# Nanobody substitutions against a DUF6318 protein

The starting design is a 117-residue nanobody (VHH) that rests all three of its binding loops, or CDRs, on a DUF6318 domain-containing protein from Sediminihabitans luteus.

Target sequence: MLATGGCTGGGAAQGAASPPASSAPTVSGSSEPTATTVTPTPAATPTATGTAVKPVRPADLDRTDARGAEAAATYFLELYPYVMATGDTAEWDAMTFEKTCEFCTKISDAALAYSAGGKSVTGGDVHLGAVERLSKDSLTGIYPVRVNIRQDDSTLLDSSGSTIQVLEGISSTLIVETVRDDTGWLVAAVSVDA

Starting binder sequence: QVQLVESGGGLVQPGGSLRLSCAASRSISSFLLVGWYRQAPGKERESVASHTFLGRIKYADSVKGRFTISRDNAKNTVYLQMNSLKPEDTAVYYCTTRESALSRLSWGQGTQVTVSS

Backbone model:
């Protein structure tokens, strides 16, 4: 019986307030307590860097099925450090369904604001771990994709190159809700998987 | 959570028309789906019409060509225009919405539509 009685699990309505995706990188006042023992995935080819190099569009982005959705989700997350480092939001915005994805628009707005203010972000490389295609939602046409990520520490710099803030990296599991229309893959939402 | 209130139901003769409205308590422009379900006495609830955020519209076969779903985002209102009504359309009609592919549908209280001669 589903007449009413919403679950209060509407975390998606909060715009996927992921700590690494907020307009300001995660604020950390301490550098010592997180001695990270990292066992990175060997051959971390999906590692997104915070350099000026734009990620290459994967061939699977042309697919129309769940494998295409996975490619869209992972490519979109790999764009994040590039967008933050350069302010080049064109590809990010082209893949954003603005009306539903608050996470997407907040990142775009932050990247543009930093660039306009002469600020830049360095570091913050994104490393993708396990990727899982969830069941397609037949009502909306959405393919949800669960992605484990680890983000390196990042540094926000002012226009003179001086450090404004050092931001601690995090590990998180995200749900990227993708959908394909006539123009290609769009991201309708990004949220933290509890 | 969004509250949904349906109106426009009532008693109508076969061949008649009704327009159902569903007022939402907040903006529907960001919702992934708006739609209508119905439940006739002794039957399970069934989808009647849906309208996704990308503009895709789906109708149950039994109503295709007779019913039209629409939305007015400025008024936060979803409509169901029902023409050429038949006795088998008699049911409680529920407005529904979905904000995320992983969430369940939100439901209104329902409005009764009765088609009888």
């Amino acid at each position: 019986m589903l007449a009413t009685g919403g679950c209060t699990g509407g975390g998606a309505a909060q715009g996927a307030a992921s700590p690494p995706a907020s307009s300001a990188p995660t604020v950390s006042g301490s550098s010592e307590p997180t001695a990270t023992t990292v066992t990175p995935t060997p051959a971390a080819t999906p590692t997104a860097t915070g350099t000026a190099v734009k990620p290459v569009r994967p061939a699977d982005l042309d697919r129309t099925d769940a494998r295409g959705a996975e490619a869209a989700a992972t490519y979109f997350l790999e764009l994040y450090p590039y967008v933050m480092a350069t302010g080049d939001t064109a590809e990010w915005d082209a893949m954003t369904f603005e009306k539903t994805c608050e996470f997407c628009t907040k990142i775009s707005d932050a990247a543009l604001a930093y660039s306009a203010g002469g600020k830049s972000v360095t570091g913050g490389d994104v490393h993708l771990g396990a990727v899982e295609r969830l069941s397609k939602d037949s009502l909306t046409g959405i393919y949800p994709v669960r992605v484990n990520i680890r983000q390196d520490d990042s540094t926000l710099l002012d226009s003179s190159g001086s450090t404004i803030q050092v931001l601690e990296g995090i590990s998180s599991t995200l749900i990227v809700e993708t959908v394909r229309d006539d123009t290609g893959w769009l991201v309708a939402a990004v949220s933290v998987d509890a | 959570q969004v509250q949904l209130v349906e109106s426009g139901g009532g008693l109508v003769q076969p061949g008649g028309s009704l327009r159902l409205s569903c007022a939402a308590s907040r903006s529907i422009s960001s919702f992934l789906l708006v739609g209508w379900y119905r439940q006739a006495p002794g039957k399970e609830r069934e989808s009647v019409a849906s309208h996704t955020f990308l503009g895709r519209i789906k109708y149950a076969d039994s109503v295709k060509g007779r019913f039209t779903i629409s939305r007015d985002n400025a008024k936060n209102t979803v409509y169901l225009q029902m023409n050429s009504l038949k006795p088998e359309d008699t049911a409680v009609y529920y407005c529904t919405t979905r904000e995320s592919a992983l969430s369940r549908l939100s439901w209104g209280q329902g409005t009764q539509v009765t088609v009888s001669s």

Numbering runs sequentially along each chain, without an antibody scheme. The binder's Leu32 and Leu33 (CDR1) cover a target loop carrying Leu139, Thr140 and Ile142. Its Phe53 and Leu54 (CDR2) lie on a hydrophobic patch around target Phe97 and Val179. In CDR3, Arg98 forms a salt bridge with target Asp137, and Leu102 meets target Pro144 and Ile175.

All structures and binding outcomes here are computer predictions, not measurements. Each mutant is made from the running best, initially the starting design, and compared with it. Substitutions always refer to the binder.

1. Are p.Leu32Ile, p.Thr52Ser and p.Glu99Lys likely to reinforce the interaction? Yes, it is predicted to be greatly reinforced, and this mutant becomes the running best. Ile32 keeps leucine's contacts with target Thr100, Thr140 and Ile142, while Ser52 settles against target Thr140, which threonine only grazed. Binder position 99, in CDR3, reverses charge but has no stable contact before or after. A closer fit at position 52 may help, although no substitution can be credited alone.

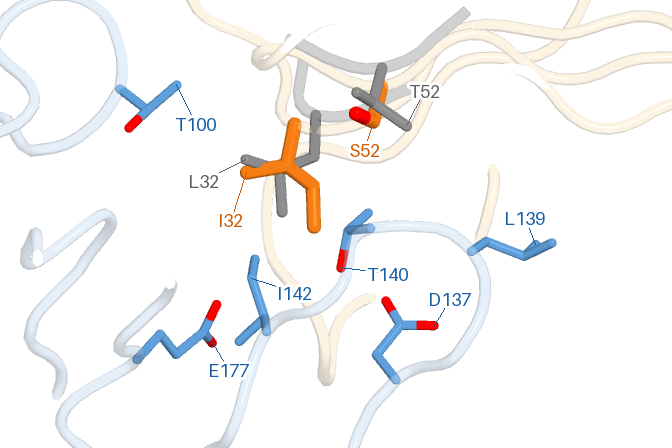
Binder p.Leu32Ile and p.Thr52Ser, with old side chains gray, new ones orange, and target residues, including Thr100, Thr140 and Ile142, blue. Each close-up shows one of several predicted models, with close polar atoms joined by dashes; the text goes by what most predictions agree on, which may be fewer bonds.

2. Could p.Ser52Asp, p.Lys58His and p.Arg98Leu boost binding? No, predicted binding falls sharply, and the running best stands. The original residues touch target Thr140, Leu139 and Asp137, respectively, but the mutant cannot be placed reliably, so its contacts are unknown. Leucine cannot form arginine's salt bridge, and aspartate may bring an unwelcome charge into a close-fitting site.

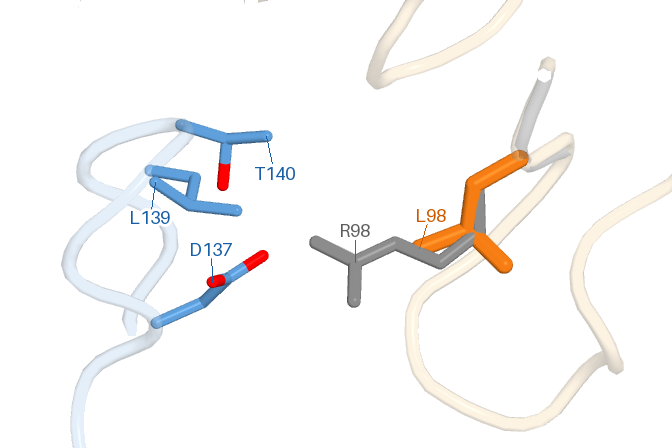
Binder p.Arg98Leu, overlaid on the earlier design's pose, near target Asp137, Leu139 and Thr140.

3. Do p.Ser29Tyr and p.Leu33Ile make a better or a worse binder? A much worse one is predicted, and neither is kept. Tyr29 in CDR1 stays against target Lys99 and adds a backbone hydrogen bond, while Ile33 still meets target Leu139 and Thr140. Elsewhere, binder Arg56 leaves target Thr140, and binder Arg71 approaches target Lys99. Repulsion between those two positive charges may contribute.

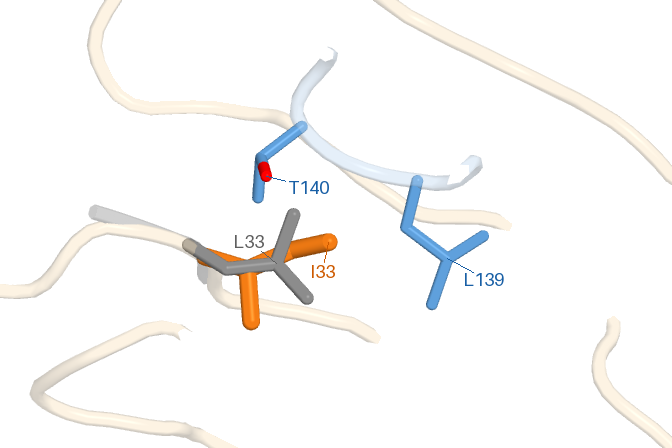
Binder p.Leu33Ile beside target Leu139 and Thr140.

4. Does affinity improve with p.Phe31Asp, p.Ile32Leu and p.Leu33Ile? No, computed affinity drops steeply, and the mutant is set aside. In the running best, Phe31 brushes target Thr100 while the next two residues cover the target loop around Thr140. The mutant has no dependable pose. Adding a charge and reshaping two neighbours may unsettle CDR1.

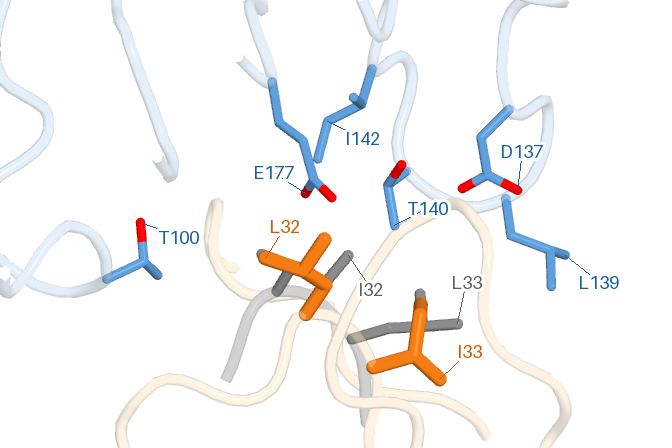
Binder p.Ile32Leu and p.Leu33Ile near target Thr100, Leu139, Thr140 and Ile142.

5. After p.Leu33Asn and p.Arg56Ser, does the binder attach better than before? No, it is expected to attach far less well, so both are dropped. Leu33 lies against target Leu139 and Thr140, whereas the polar Asn33 hardly reaches Thr140. The short Ser56 loses arginine's contacts with target Thr140 and Gly141. Loosening two holds on the same loop plausibly explains the loss.

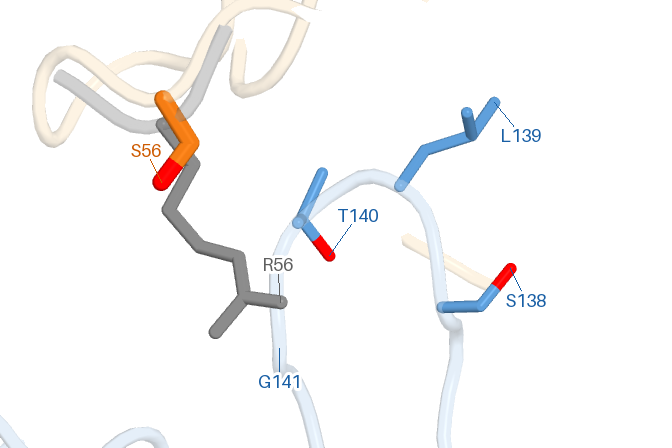
Binder p.Arg56Ser beside the target stretch from Ser138 to Gly141.

6. Is the combination of p.Ser29Tyr, p.Ser50Leu and p.Leu102Ile affinity-enhancing, affinity-reducing or neutral? It is modelled as affinity-reducing and is not kept. Tyr29 still meets target Lys99, Leu50 in CDR2 skims target Leu139 as serine did, and Ile102 touches target Pro144 as well as Ile175. As in the other Tyr29 mutant, binder Arg71 nears target Lys99 and binder Arg56 leaves target Thr140, suggesting that tyrosine may shift the binder unfavorably.

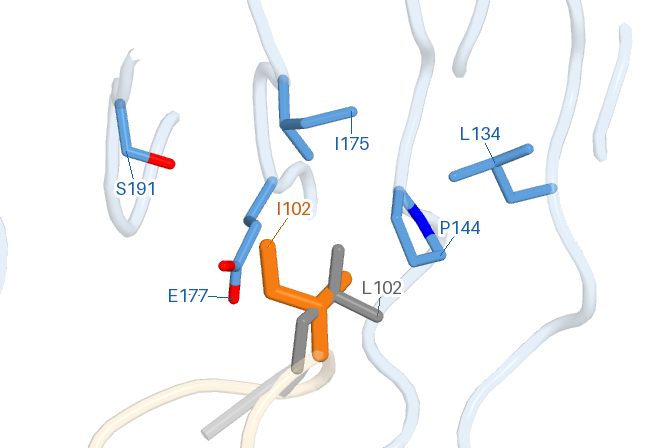
Binder p.Leu102Ile near target Pro144, Ile175 and Glu177.

7. Is the interaction likely to be reinforced by p.Arg56Ser, p.Lys99Val and p.Ala101Ser? No, it is predicted to be badly undermined, and the running best stays. Beforehand, Arg56 rests on target Thr140 and Gly141, binder Lys99 has no stable partner, and Ala101 touches target Ile142 and makes a backbone hydrogen bond to target Glu177. No trustworthy placement emerges for the mutant. Losing two positive charges may matter at a site with several acidic residues.

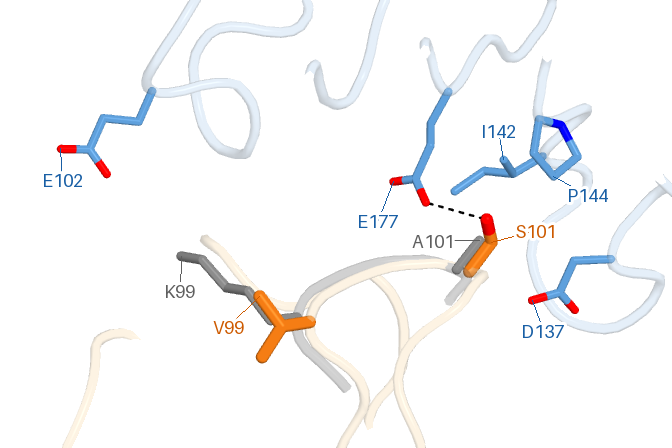
Binder p.Ala101Ser and p.Lys99Val with target Glu102, Asp137, Ile142 and Glu177.

8. Could binding get a boost from p.Ser29Asn and p.Leu54Met? No, modelled binding is reduced, and neither is carried forward. Asn29 has only a glancing contact with target Lys99, where serine sat more closely. Met54 keeps target Phe97 and Val179 and also reaches Asp181. The looser CDR1 contact or methionine's greater flexibility could outweigh that extra reach.

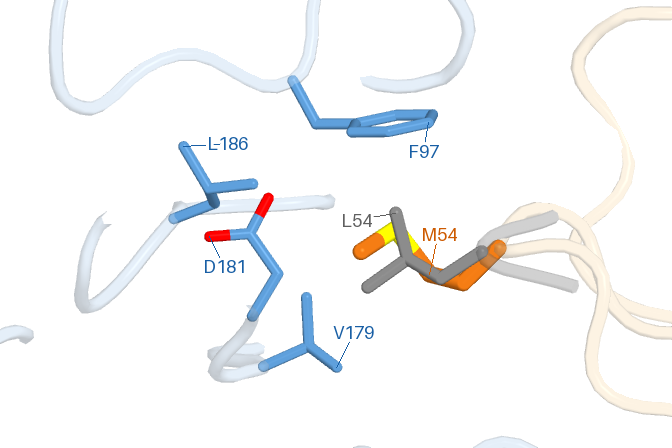
Binder p.Leu54Met among target Phe97, Val179, Asp181 and Leu186.

9. Do p.Arg56Lys and p.Lys58His improve affinity? Yes, predicted affinity improves, making this the running best. Lys56 trades arginine's contacts with target Thr140 and Gly141 for a hydrogen bond to the backbone of target Ser138. His58 lies on target Leu139, as lysine did. The new bond may anchor CDR2 better, though the two substitutions' effects cannot be separated.

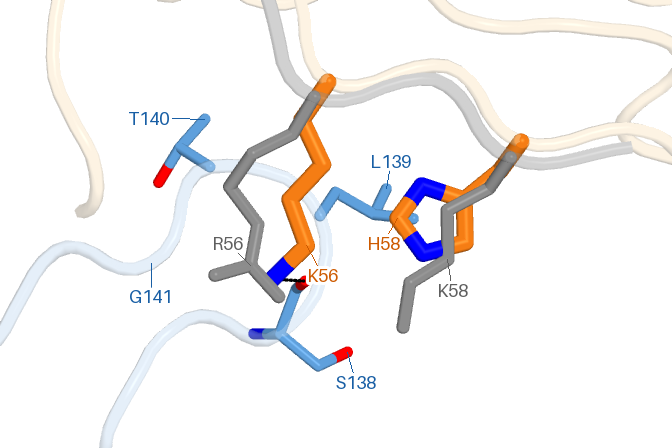
Binder p.Arg56Lys and p.Lys58His along target Ser138, Leu139, Thr140 and Gly141.

10. Does the binder attach better after p.Ala101Leu and p.Leu102Val? Yes, it is predicted to, and both join the running best. Leu101 retains alanine's contact with target Ile142 and the backbone bond to Glu177, and now also presses against target Asp137, Pro144 and Glu177. Val102 stays on target Ile175. Fuller packing seems to outweigh the loss of both the binder's Lys56 hydrogen bond and its Arg98 salt bridge.

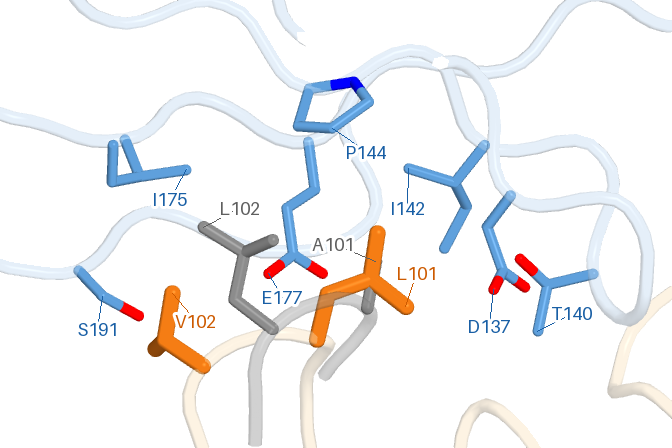
Binder p.Ala101Leu and p.Leu102Val with target Asp137, Ile142, Pro144, Ile175 and Glu177.

11. Is the binder better or worse with p.Arg26Asn, p.Leu33Phe and p.Ser52Tyr? It is computed to be far worse, and all three are discarded. Asn26 in CDR1 gives up a salt bridge to target Glu102. Phe33 loses leucine's hold on target Leu139 and Thr140, while Tyr52 touches both, where serine met only Thr140. Binder His58 also leaves target Leu139. The bulky rings may crowd this loop, compounding the lost charge pair.

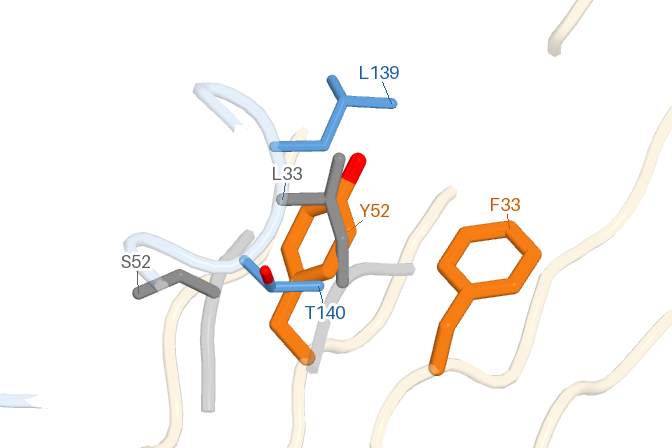
Binder p.Ser52Tyr and p.Leu33Phe beside target Leu139 and Thr140.

12. Should p.Ser29Asp with p.Val102Ala be classed as affinity-enhancing, affinity-reducing or neutral? The prediction is neutral, so the running best is unchanged. Asp29 turns a faint contact with target Lys99 into a salt bridge. Ala102 loses valine's packing against target Ile175 but gains a backbone hydrogen bond to target Glu177. The polar gains and the hydrophobic loss may cancel.

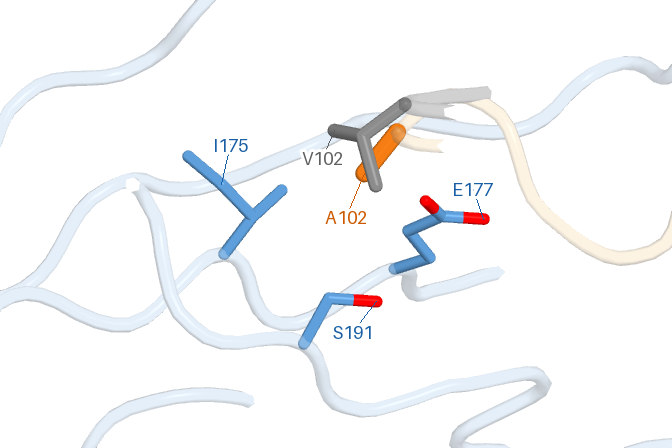
Binder p.Val102Ala near target Ile175, Glu177 and Ser191.

13. Would p.Ser30Thr and p.Leu33Ser reinforce the interaction? No, it is predicted to stay much as it is, and neither is adopted. Position 30 in CDR1 only skims target Lys99 and Thr100 either way. Ser33 largely withdraws from target Leu139 and Thr140, but binder Ser50 and Ser52 close in on that leucine, and binder Lys56 regains its bond to target Ser138. CDR2 appears to compensate for the smaller side chain.

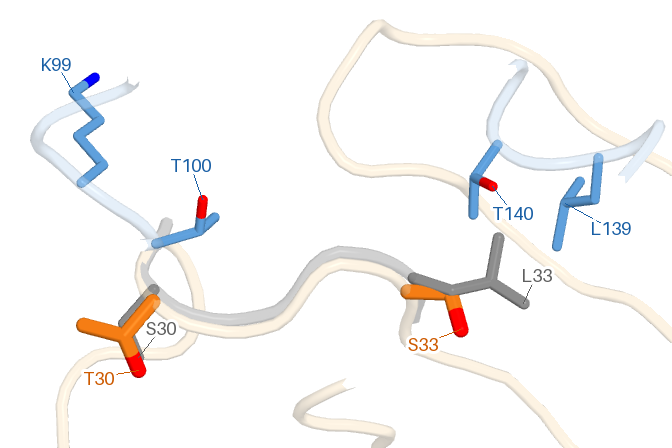
Binder p.Leu33Ser and p.Ser30Thr with target Lys99, Thr100, Leu139 and Thr140.

14. Could p.Ile32Val and p.Leu101His boost binding? No, computed binding stays about level, and the running best remains. Both new residues keep their predecessors' partners, and His101 adds a hydrogen bond to target Asp137. Binder Arg98 recovers its salt bridge to that aspartate, and binder Val102 gains a backbone bond to target Glu177. These polar bonds may only repay the cost of displacing water.

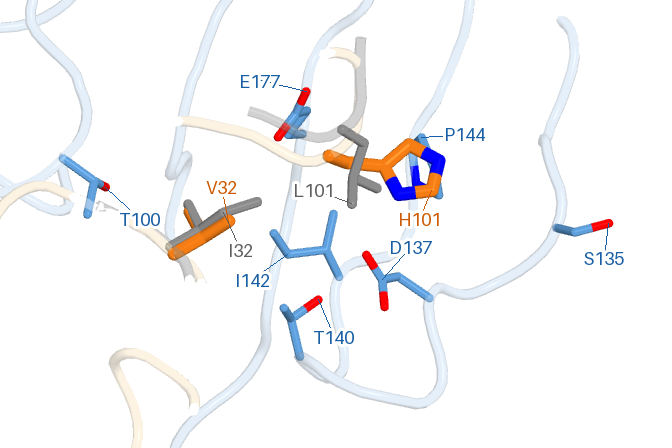
Binder p.Leu101His and p.Ile32Val with target Thr100, Asp137, Ile142, Pro144 and Glu177.

15. Do p.Ser52Tyr and p.Ser100Arg give a better or a worse binder? A far worse one is predicted, and it is not kept. In the running best, Ser52 sits against target Thr140, and Ser100 in CDR3 lightly touches target Glu177, Ala189 and Ser191. The mutant's position on the target is uncertain. One or both sites may lack room for a large side chain.

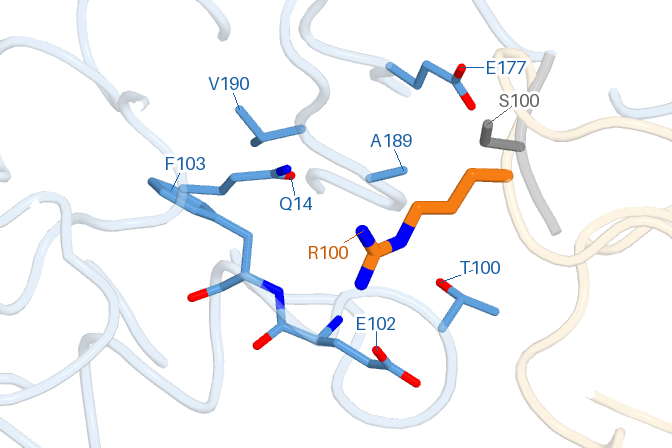
Binder p.Ser100Arg, overlaid on the earlier design's pose, near target Glu102, Phe103, Glu177 and Ala189.

16. Is affinity improved by p.Ser30Glu and p.Phe53Tyr? No, predicted affinity drops, and the running best holds. Glu30, like serine, scarcely meets target Lys99 and Thr100. Tyr53 keeps phenylalanine's partners, target Phe97, Thr100, Ile142, Val179 and Ala188. The contacts do not explain the drop, although a hydroxyl may suit this largely hydrophobic patch poorly.

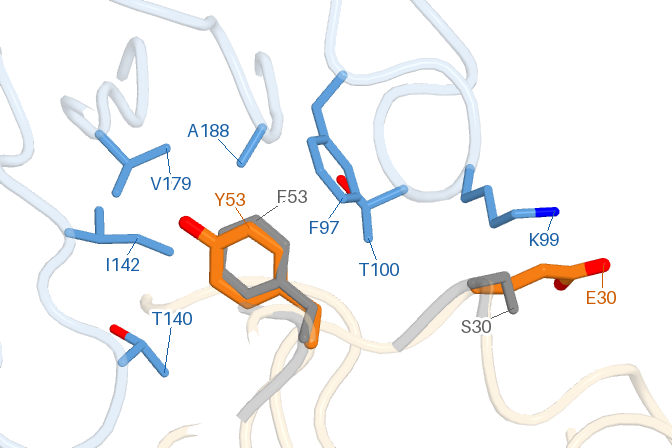
Binder p.Phe53Tyr and p.Ser30Glu with target Phe97, Lys99, Thr100, Ile142, Val179 and Ala188.

The best design overall is mutant 10, which is predicted to bind far better than the start and has a confidently modelled interface. It carries p.Leu32Ile, p.Thr52Ser, p.Arg56Lys, p.Lys58His, p.Glu99Lys, p.Ala101Leu and p.Leu102Val.

Final binder sequence: QVQLVESGGGLVQPGGSLRLSCAASRSISSFILVGWYRQAPGKERESVASHSFLGKIHYADSVKGRFTISRDNAKNTVYLQMNSLKPEDTAVYYCTTRKSLVSRLSWGQGTQVTVSS

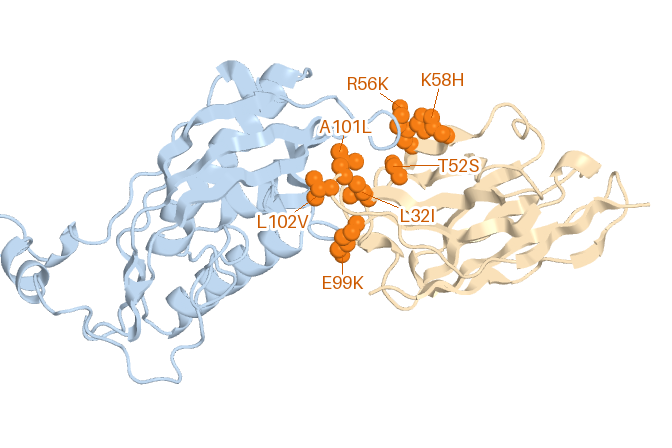
The whole final complex, with the target pale blue, the binder pale orange, and side chains that differ from the start as orange spheres.

Against this target, the predictions favor a mostly hydrophobic interface. The binder's Phe53 and Leu54 cover the patch around target Phe97 and Val179, and an aliphatic residue at binder position 32 meets target Thr100, Thr140 and Ile142. In CDR3, leucine at 101 fills the space by target Ile142 and Pro144, with histidine a plausible alternative, while Val102 covers target Ile175.

Along target Leu139 and Thr140, the favored binder has a small serine at 52, supported by Leu33 and the pairing of Lys56 with His58. Serine also appears tolerable at 33 when CDR2 takes up the contact. Positive side chains at binder positions 26 and 99 pair with target Glu102 in the final model.

The predictions discourage bulk or negative charge at binder position 52, tyrosine at 29 or 53, serine at 56, arginine at 100, and isoleucine, asparagine or phenylalanine at 33. Each appears only alongside other substitutions, so these cautions are inferences. Extra hydrogen bonds and salt bridges do not reliably raise predicted affinity, and are best weighed against the packing around them.